Side-chain substitutions in a minibinder designed against a Pseudomonas indica excisionase-family protein

The target was a DNA binding domain-containing protein of the excisionase family from Pseudomonas indica, possibly represented by a single domain: MKLEELSPAQFVEYPRYISVTRFAELIGLGEQQEIVATWIESGKLPVRRFGKQILVDLEELERRIQQP

The starting design was an 82-residue minibinder: MSEIMKILRKLLPKMGPSGRIAVLAFYVAMQLYEEVKKKIEKGEEDEEKRKKLEKLMEILKKLLKRIMRQLISFLRRMRASQ

Backbone model:
């Protein structure tokens, strides 16, 4: 649902990190966060730990997409 | 599959932050889908584990379809606003 509202003008700056919850909400998996946890456990979704918080590393993910 | 990723890589720098997140999510979902598909094709698991993998695969298929529709819709809006 929120993906349709996300145009280029919605964000002024692109964050390097976002919370796992925010990432799930933006892709419509807010109620199915178990699948996001599976992505983290399998290593498919790169994260970085800041104390007790775990955040999605968007820069690392972009780097992986651009590698063959 | 490789062709889809080539297209998405070209589009990534042209998208706003939310579109980029959608492309990244599509990439991650695709990788897990392929892994689950391989496990099912190997046929090594008992029936209970196989059912769980099939459920996961169906969830991933629906997610991939939804994200792709939204990416296509985004691209159409970009063209219309030119």
């Amino acid at each position: 649902m929120k993906l349709e509202e996300l145009s280029p003008a919605q964000f002024v700056e692109y964050p390097r990190y976002i919370s796992v919850t925010r990432f799930a909400e933006l892709i419509g998996l807010g109620e199915q966060q178990e699948i996001v946890a599976t992505w983290i456990e399998s290593g498919k979704l790169p994260v970085r730990r800041f104390g007790k918080q775990i955040l999605v590393d968007l820069e690392e993910l972009e780097r992986r997409i651009q590698q063959p | 599959m490789s062709e889809i990723m080539k297209i998405l890589r070209k589009l990534l720098p042209k998208m706003g932050p939310s579109g980029r997140i959608a492309v990244l999510a599509f990439y991650v979902a695709m990788q897990l889908y392929e892994e689950v598909k391989k496990k099912i094709e190997k046929g090594e698991e008992d029936e209970e584990k196989r059912k769980k993998l099939e459920k996961l695969m169906e969830i991933l298929k629906k997610l991939l379809k939804r994200i792709m529709r939204q990416l296509i819709s985004f691209l159409r809006r970009m063209r219309a606003s030119q």

The site comprised a hydrophobic surface, including target Phe23, Leu26, Ile27, Trp39, Leu58, Leu61 and Ile65, together with the charged target residues Lys44 and Glu62. Binder helix 2 lay along it, with further contacts from helices 1 and 3. All structures and effects on binding were computed rather than measured, each verdict reflecting a prediction model's assessment of the interface. Each candidate was built from, and compared with, the best design so far, termed the reference.

1. The p.Arg9Lys substitution altered a helix 1 arginine that packed against target Ile65 and Gln66 and hydrogen-bonded to the Ile65 backbone. The change was predicted to be neutral for binding and was not retained. Lysine still touched target Ile65 and bonded to the backbone of target Gln67, suggesting that either long, basic side chain could find a backbone partner here.

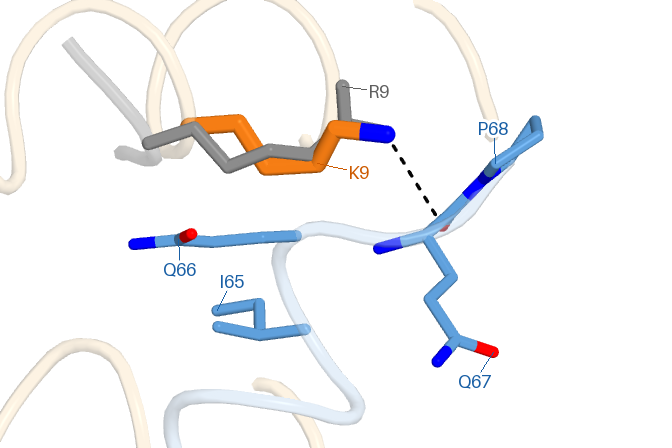
Binder p.Arg9Lys, with the old side chain in gray, the new one in orange, and target Ile65, Gln66, Gln67 and Pro68 in blue. In every panel, a dashed line is a polar contact in that particular model; a bond that most other predictions lack is treated as absent in the text.

2. In helix 3, p.Leu60Phe + p.Gln70Asn replaced a leucine that grazed target Ile35 and Trp39 and a glutamine resting on target Leu3. Predicted target engagement was reduced, and the reference stood. The complex could not be modelled reliably, so no contacts were available to show whether the bulkier ring or the shorter amide was responsible.

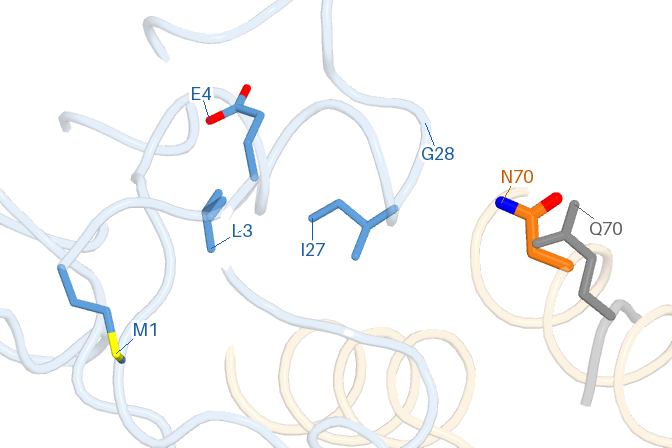
Binder p.Gln70Asn with target Leu3, Glu4, Ile27 and Gly28.

3. The p.Ile21Ser candidate changed a helix 2 isoleucine seated against target Phe23 and Leu26. The computed comparison gave a large advantage to the reference, which was kept. No dependable binding arrangement emerged. A small polar serine probably could not replace a branched hydrocarbon in covering this hydrophobic patch.

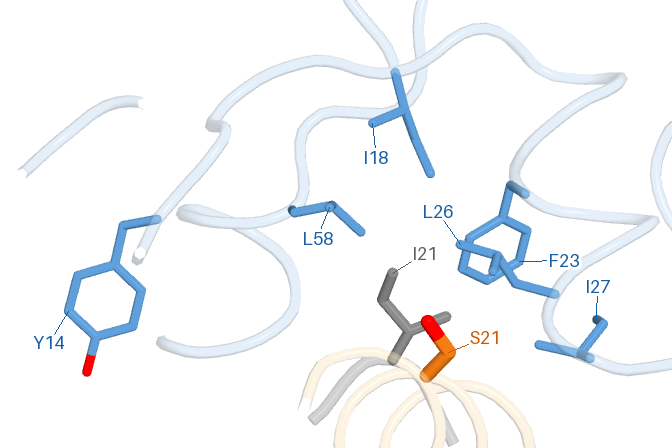
Binder p.Ile21Ser among target Tyr14, Ile18, Phe23, Leu26, Ile27 and Leu58.

4. In helix 2, p.Ser18Leu + p.Glu35Ile replaced a serine touching target Leu6 and a glutamate salt-bridged to target Lys44. The pair made the predicted interaction neither stronger nor weaker and was set aside. Binder Leu18 met target Leu26, while binder Ile35 touched target Lys44 without pairing with its charge. A gain at one position may have offset a loss at the other, although contacts also shifted in helices 1 and 3.

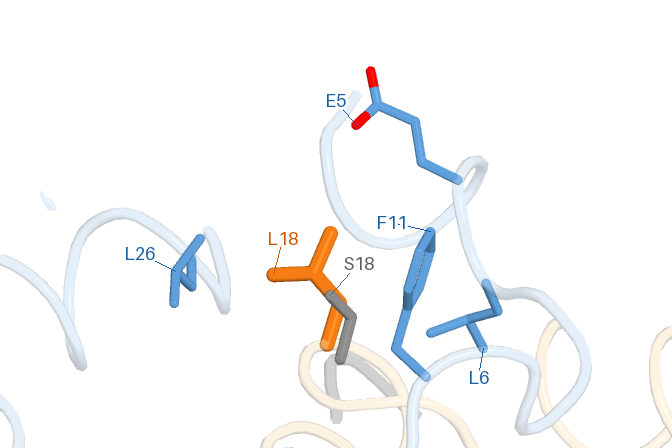
Binder p.Ser18Leu with target Glu5, Leu6, Phe11 and Leu26.

5. The p.Ser18Lys substitution changed only the serine beside target Leu6. It helped predicted binding, and this candidate became the reference. Lysine packed against target Leu26; elsewhere, binder Arg9 gained a hydrogen bond to the backbone of target Gln67, and binder Arg66 lost one to that of target Ile27. The hydrocarbon portion of lysine plausibly covered Leu26 much as leucine had, while its charged tip could remain in water.

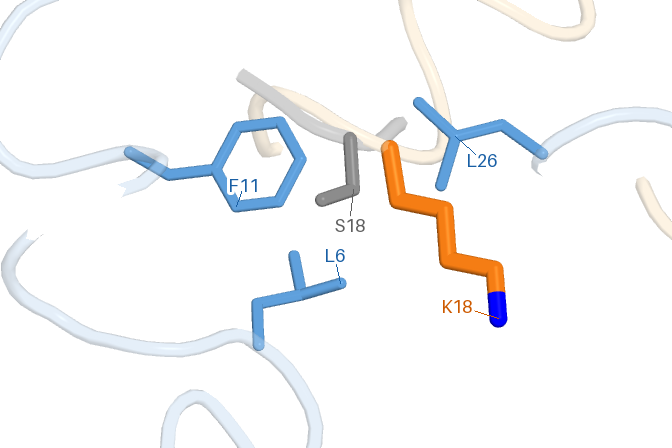
Binder p.Ser18Lys with target Leu6, Phe11 and Leu26.

6. The p.Leu32Ala substitution shortened a helix 2 side chain lying against target Thr38 and Trp39. Modelled target engagement improved, and the substitution was carried forward. Alanine contacted target Trp39 and Lys44, and new packing joined binder Lys18, Glu35 and Leu56 to target Leu3, Lys44 and Ile35, respectively. Less bulk beside the tryptophan may have let the binder settle more closely.

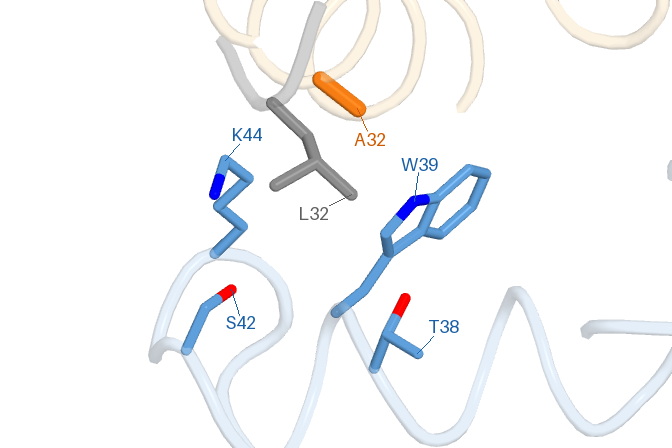
Binder p.Leu32Ala beside target Thr38, Trp39, Ser42 and Lys44.

7. The p.Ala25Gly + p.Phe74Gln candidate changed a helix 2 alanine packed against target Ile27 and a helix 3 phenylalanine with no persistent target contact. The predicted advantage went to the candidate, making it the reference. Glycine only brushed target Phe23 and Ile27, and glutamine remained off the interface. No new contact explained the gain. Either relief of crowding at position 25 or greater polarity at position 74 could have contributed, and neither was tested alone.

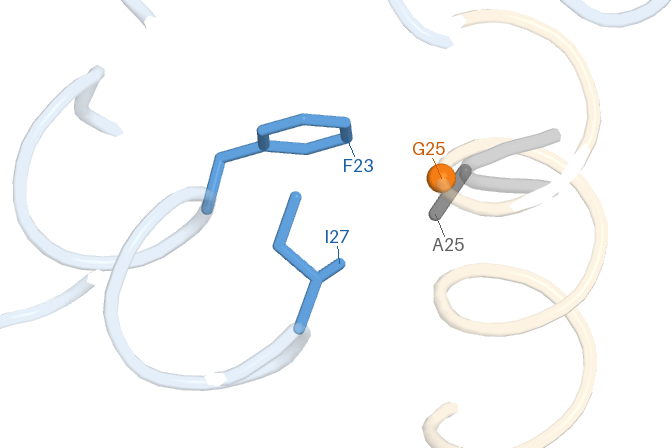
Binder p.Ala25Gly facing target Phe23 and Ile27.

8. In p.Gln31Met + p.Leu63Ile, the residues replaced were a helix 2 glutamine in marginal contact with target Lys44 and a helix 3 leucine against target Leu29. The computed interaction was about as strong as before, so the reference remained. Methionine packed against target Lys44, and isoleucine reached target Leu29 and Ile35. Binder Leu56 lost its own contact with that Ile35, suggesting that packing was partly redistributed.

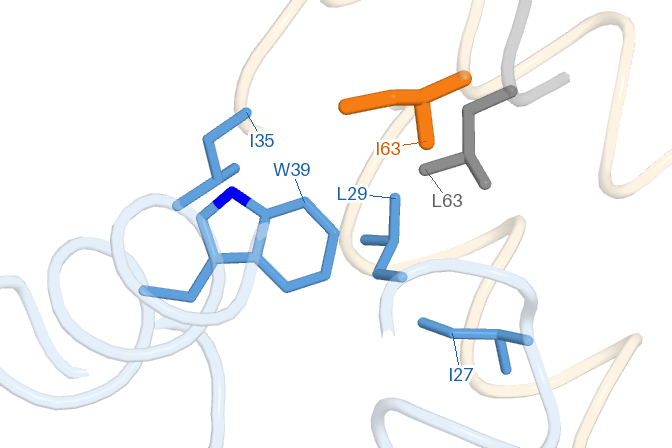
Binder p.Leu63Ile with target Ile27, Leu29, Ile35 and Trp39.

9. The p.Leu12Ala + p.Leu63Gln candidate replaced two leucines, one in helix 1 against target Glu62 and one in helix 3 against target Leu29. The change severely hurt predicted binding and was discarded. Alanine made no lasting contact, whereas glutamine still touched target Leu29 and hydrogen-bonded to target Gln32. That bond apparently could not compensate for the loss of hydrophobic side chains, although the penalty could not be assigned to either position.

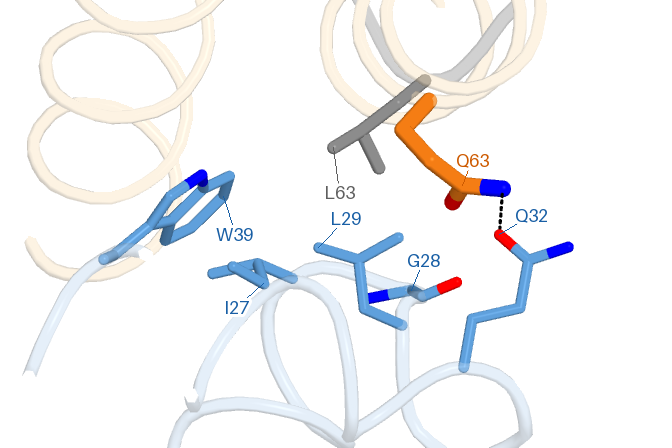
Binder p.Leu63Gln with target Leu29, Gln32 and Trp39.

10. The p.Pro13Lys + p.Ala22Leu substitutions fell in helices 1 and 2, at positions lacking consistent target contact in the reference. Predicted engagement improved, and both were adopted. Binder Lys13 stayed off the interface, and binder Leu22 only skimmed target Leu26 and Ile27, so the contacts explained little. Replacing proline may have steadied helix 1, or leucine may have shielded the edge of the hydrophobic patch.

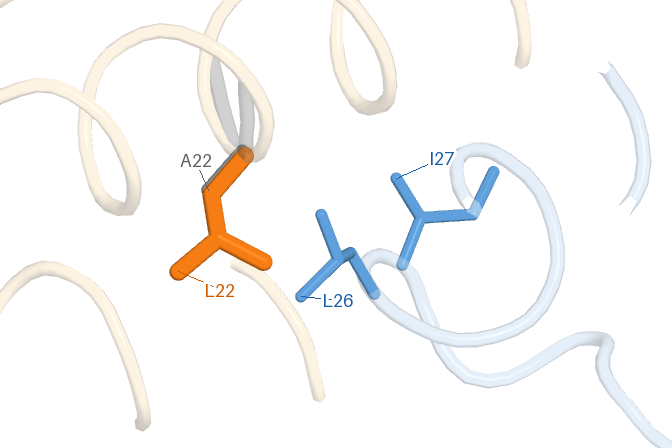
Binder p.Ala22Leu beside target Leu26 and Ile27.

11. The p.Met15Leu + p.Gln70Met candidate altered a loop methionine and a helix 3 glutamine, neither then in regular contact with the target. Predicted binding was tied with that of the reference, which was kept. Leucine found no steady partner, while binder Met70 packed against target Ile27. This added hydrophobic contact seemed to matter little, at least in this pairing.

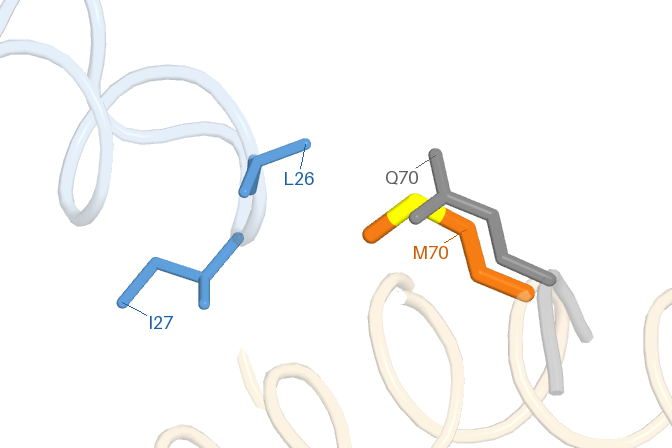
Binder p.Gln70Met with target Leu26 and Ile27.

12. The p.Leu63Ile substitution was next made alone, replacing the leucine against target Leu29. It left the modelled interaction neither stronger nor weaker and was not adopted. As in candidate 8, isoleucine touched target Leu29 and Ile35, binder Arg66 hydrogen-bonded to target Gln32, and binder Leu56 lost contact with target Ile35. The two aliphatic isomers appeared interchangeable here.

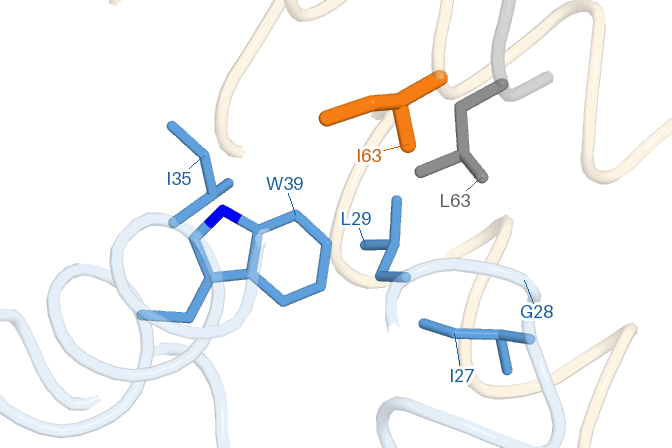
Binder p.Leu63Ile among target Ile27, Gly28, Leu29, Ile35 and Trp39.

13. In helix 2, p.Arg20Ser + p.Gly25Ile replaced an arginine that lay against target Tyr14 and salt-bridged to target Glu62, and the glycine near target Phe23 and Ile27. The reference held a large predicted advantage and was retained. Serine kept the Tyr14 contact but lost the salt bridge. Isoleucine packed against target Phe23 and Ile27, while binder Ile21 lost contact with Phe23. Bulk at position 25 may have wedged the helix away, although the arginine's removal could also have contributed.

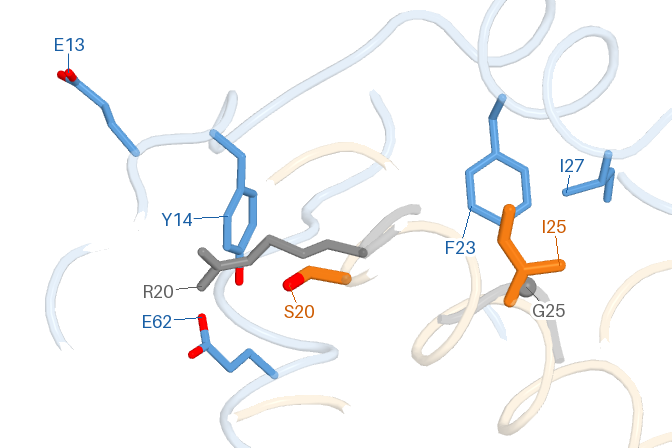
Binder p.Arg20Ser + p.Gly25Ile with target Glu13, Tyr14, Phe23, Ile27 and Glu62.

14. The p.Glu35Asp substitution shortened the helix 2 glutamate that packed and formed a salt bridge with target Lys44. Computed engagement was comparable to that of the reference, which stayed unchanged. Aspartate preserved both interactions, presumably because the flexible lysine could accommodate a shorter partner.

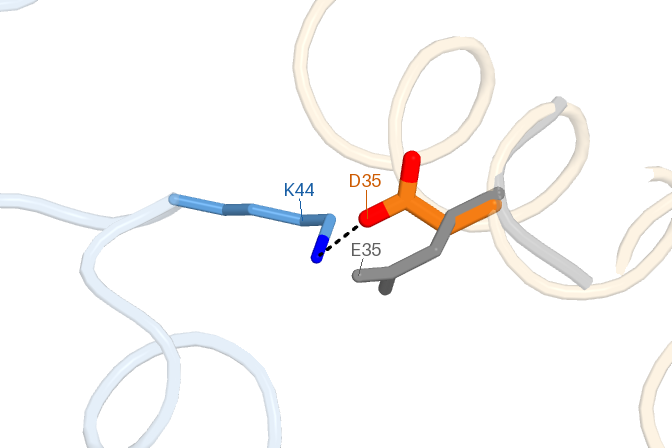
Binder p.Glu35Asp beside target Lys44.

15. The p.Arg20Lys + p.Leu63Ile candidate changed the arginine contacting target Tyr14 and Glu62 and the leucine contacting target Leu29. The predicted comparison was a tie, and neither substitution was kept. Isoleucine behaved as before, while lysine touched target Tyr14 without bridging to target Glu62. Since p.Leu63Ile alone had been neutral, the salt bridge appeared dispensable, and its loss was unlikely to explain candidate 13 by itself.

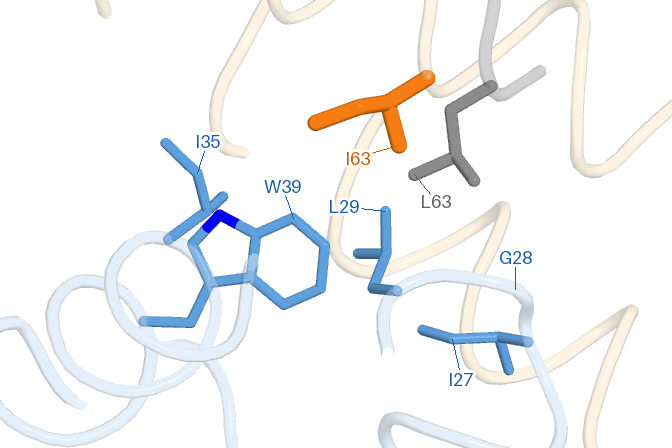
Binder p.Leu63Ile with target Gly28, Leu29, Ile35 and Trp39.

16. The p.Ser81Ala substitution changed a serine near the end of helix 3 that had no sustained target contact. Predicted interaction strength was essentially unaltered, and the reference stood. Alanine likewise found no partner, probably because it lay too far from the site.

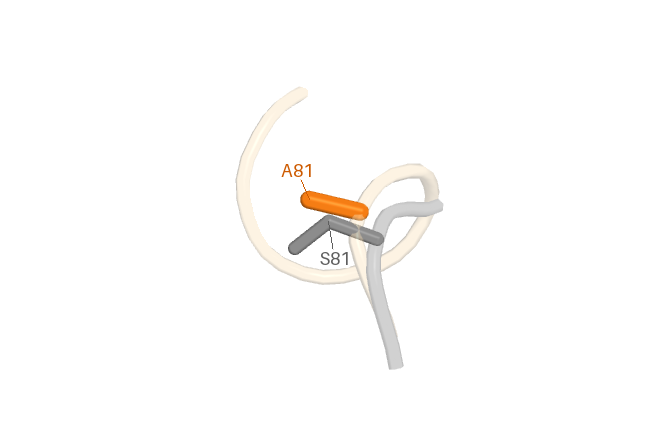
Binder p.Ser81Ala, with no target residue near enough to be drawn.

The best design overall was candidate 10, which carried p.Pro13Lys + p.Ser18Lys + p.Ala22Leu + p.Ala25Gly + p.Leu32Ala + p.Phe74Gln. Its interface was modelled with confidence, and its predicted binding was far better than that of the starting design.

Its sequence was: MSEIMKILRKLLKKMGPKGRILVLGFYVAMQAYEEVKKKIEKGEEDEEKRKKLEKLMEILKKLLKRIMRQLISQLRRMRASQ

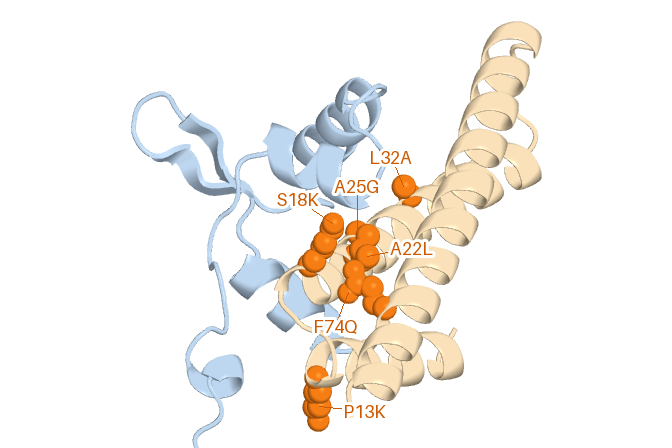
The whole final complex, with the target in pale blue, the binder in pale orange, and side chains differing from the start as orange spheres.

The predictions favored a helix 2 that matched its side-chain sizes to the target's hydrophobic surface. Binder Ile21, against target Phe23, Leu26 and Leu58, had the clearest need for hydrophobic bulk. Binder Leu24, Tyr27, Val28 and Ala29 extended this face across target Leu61, Ile65 and Trp39, although they were never varied. Single substitutions favored a small alanine at binder position 32, beside target Trp39, and a long lysine at position 18, over target Leu26. Glycine at binder position 25 and leucine at 22 were favored only within pairs, as were the non-contacting Gln74 and Lys13.

Around this core, the preferred models kept binder Leu12 against target Glu62 and a leucine or isoleucine at binder position 63 against target Leu29. The binder's charged positions were more permissive, accepting arginine or lysine at 9 and 20 and either acidic residue at 35, opposite target Lys44. The predictions argued most directly against a small polar residue at binder position 21. They also disfavored bulk at 25 combined with serine at 20, replacement of leucines 12 and 63 by small and polar residues, and, less severely, phenylalanine at 60 with asparagine at 70. Added contacts alone often left predicted binding unchanged, suggesting that a close fit along the central helix mattered more.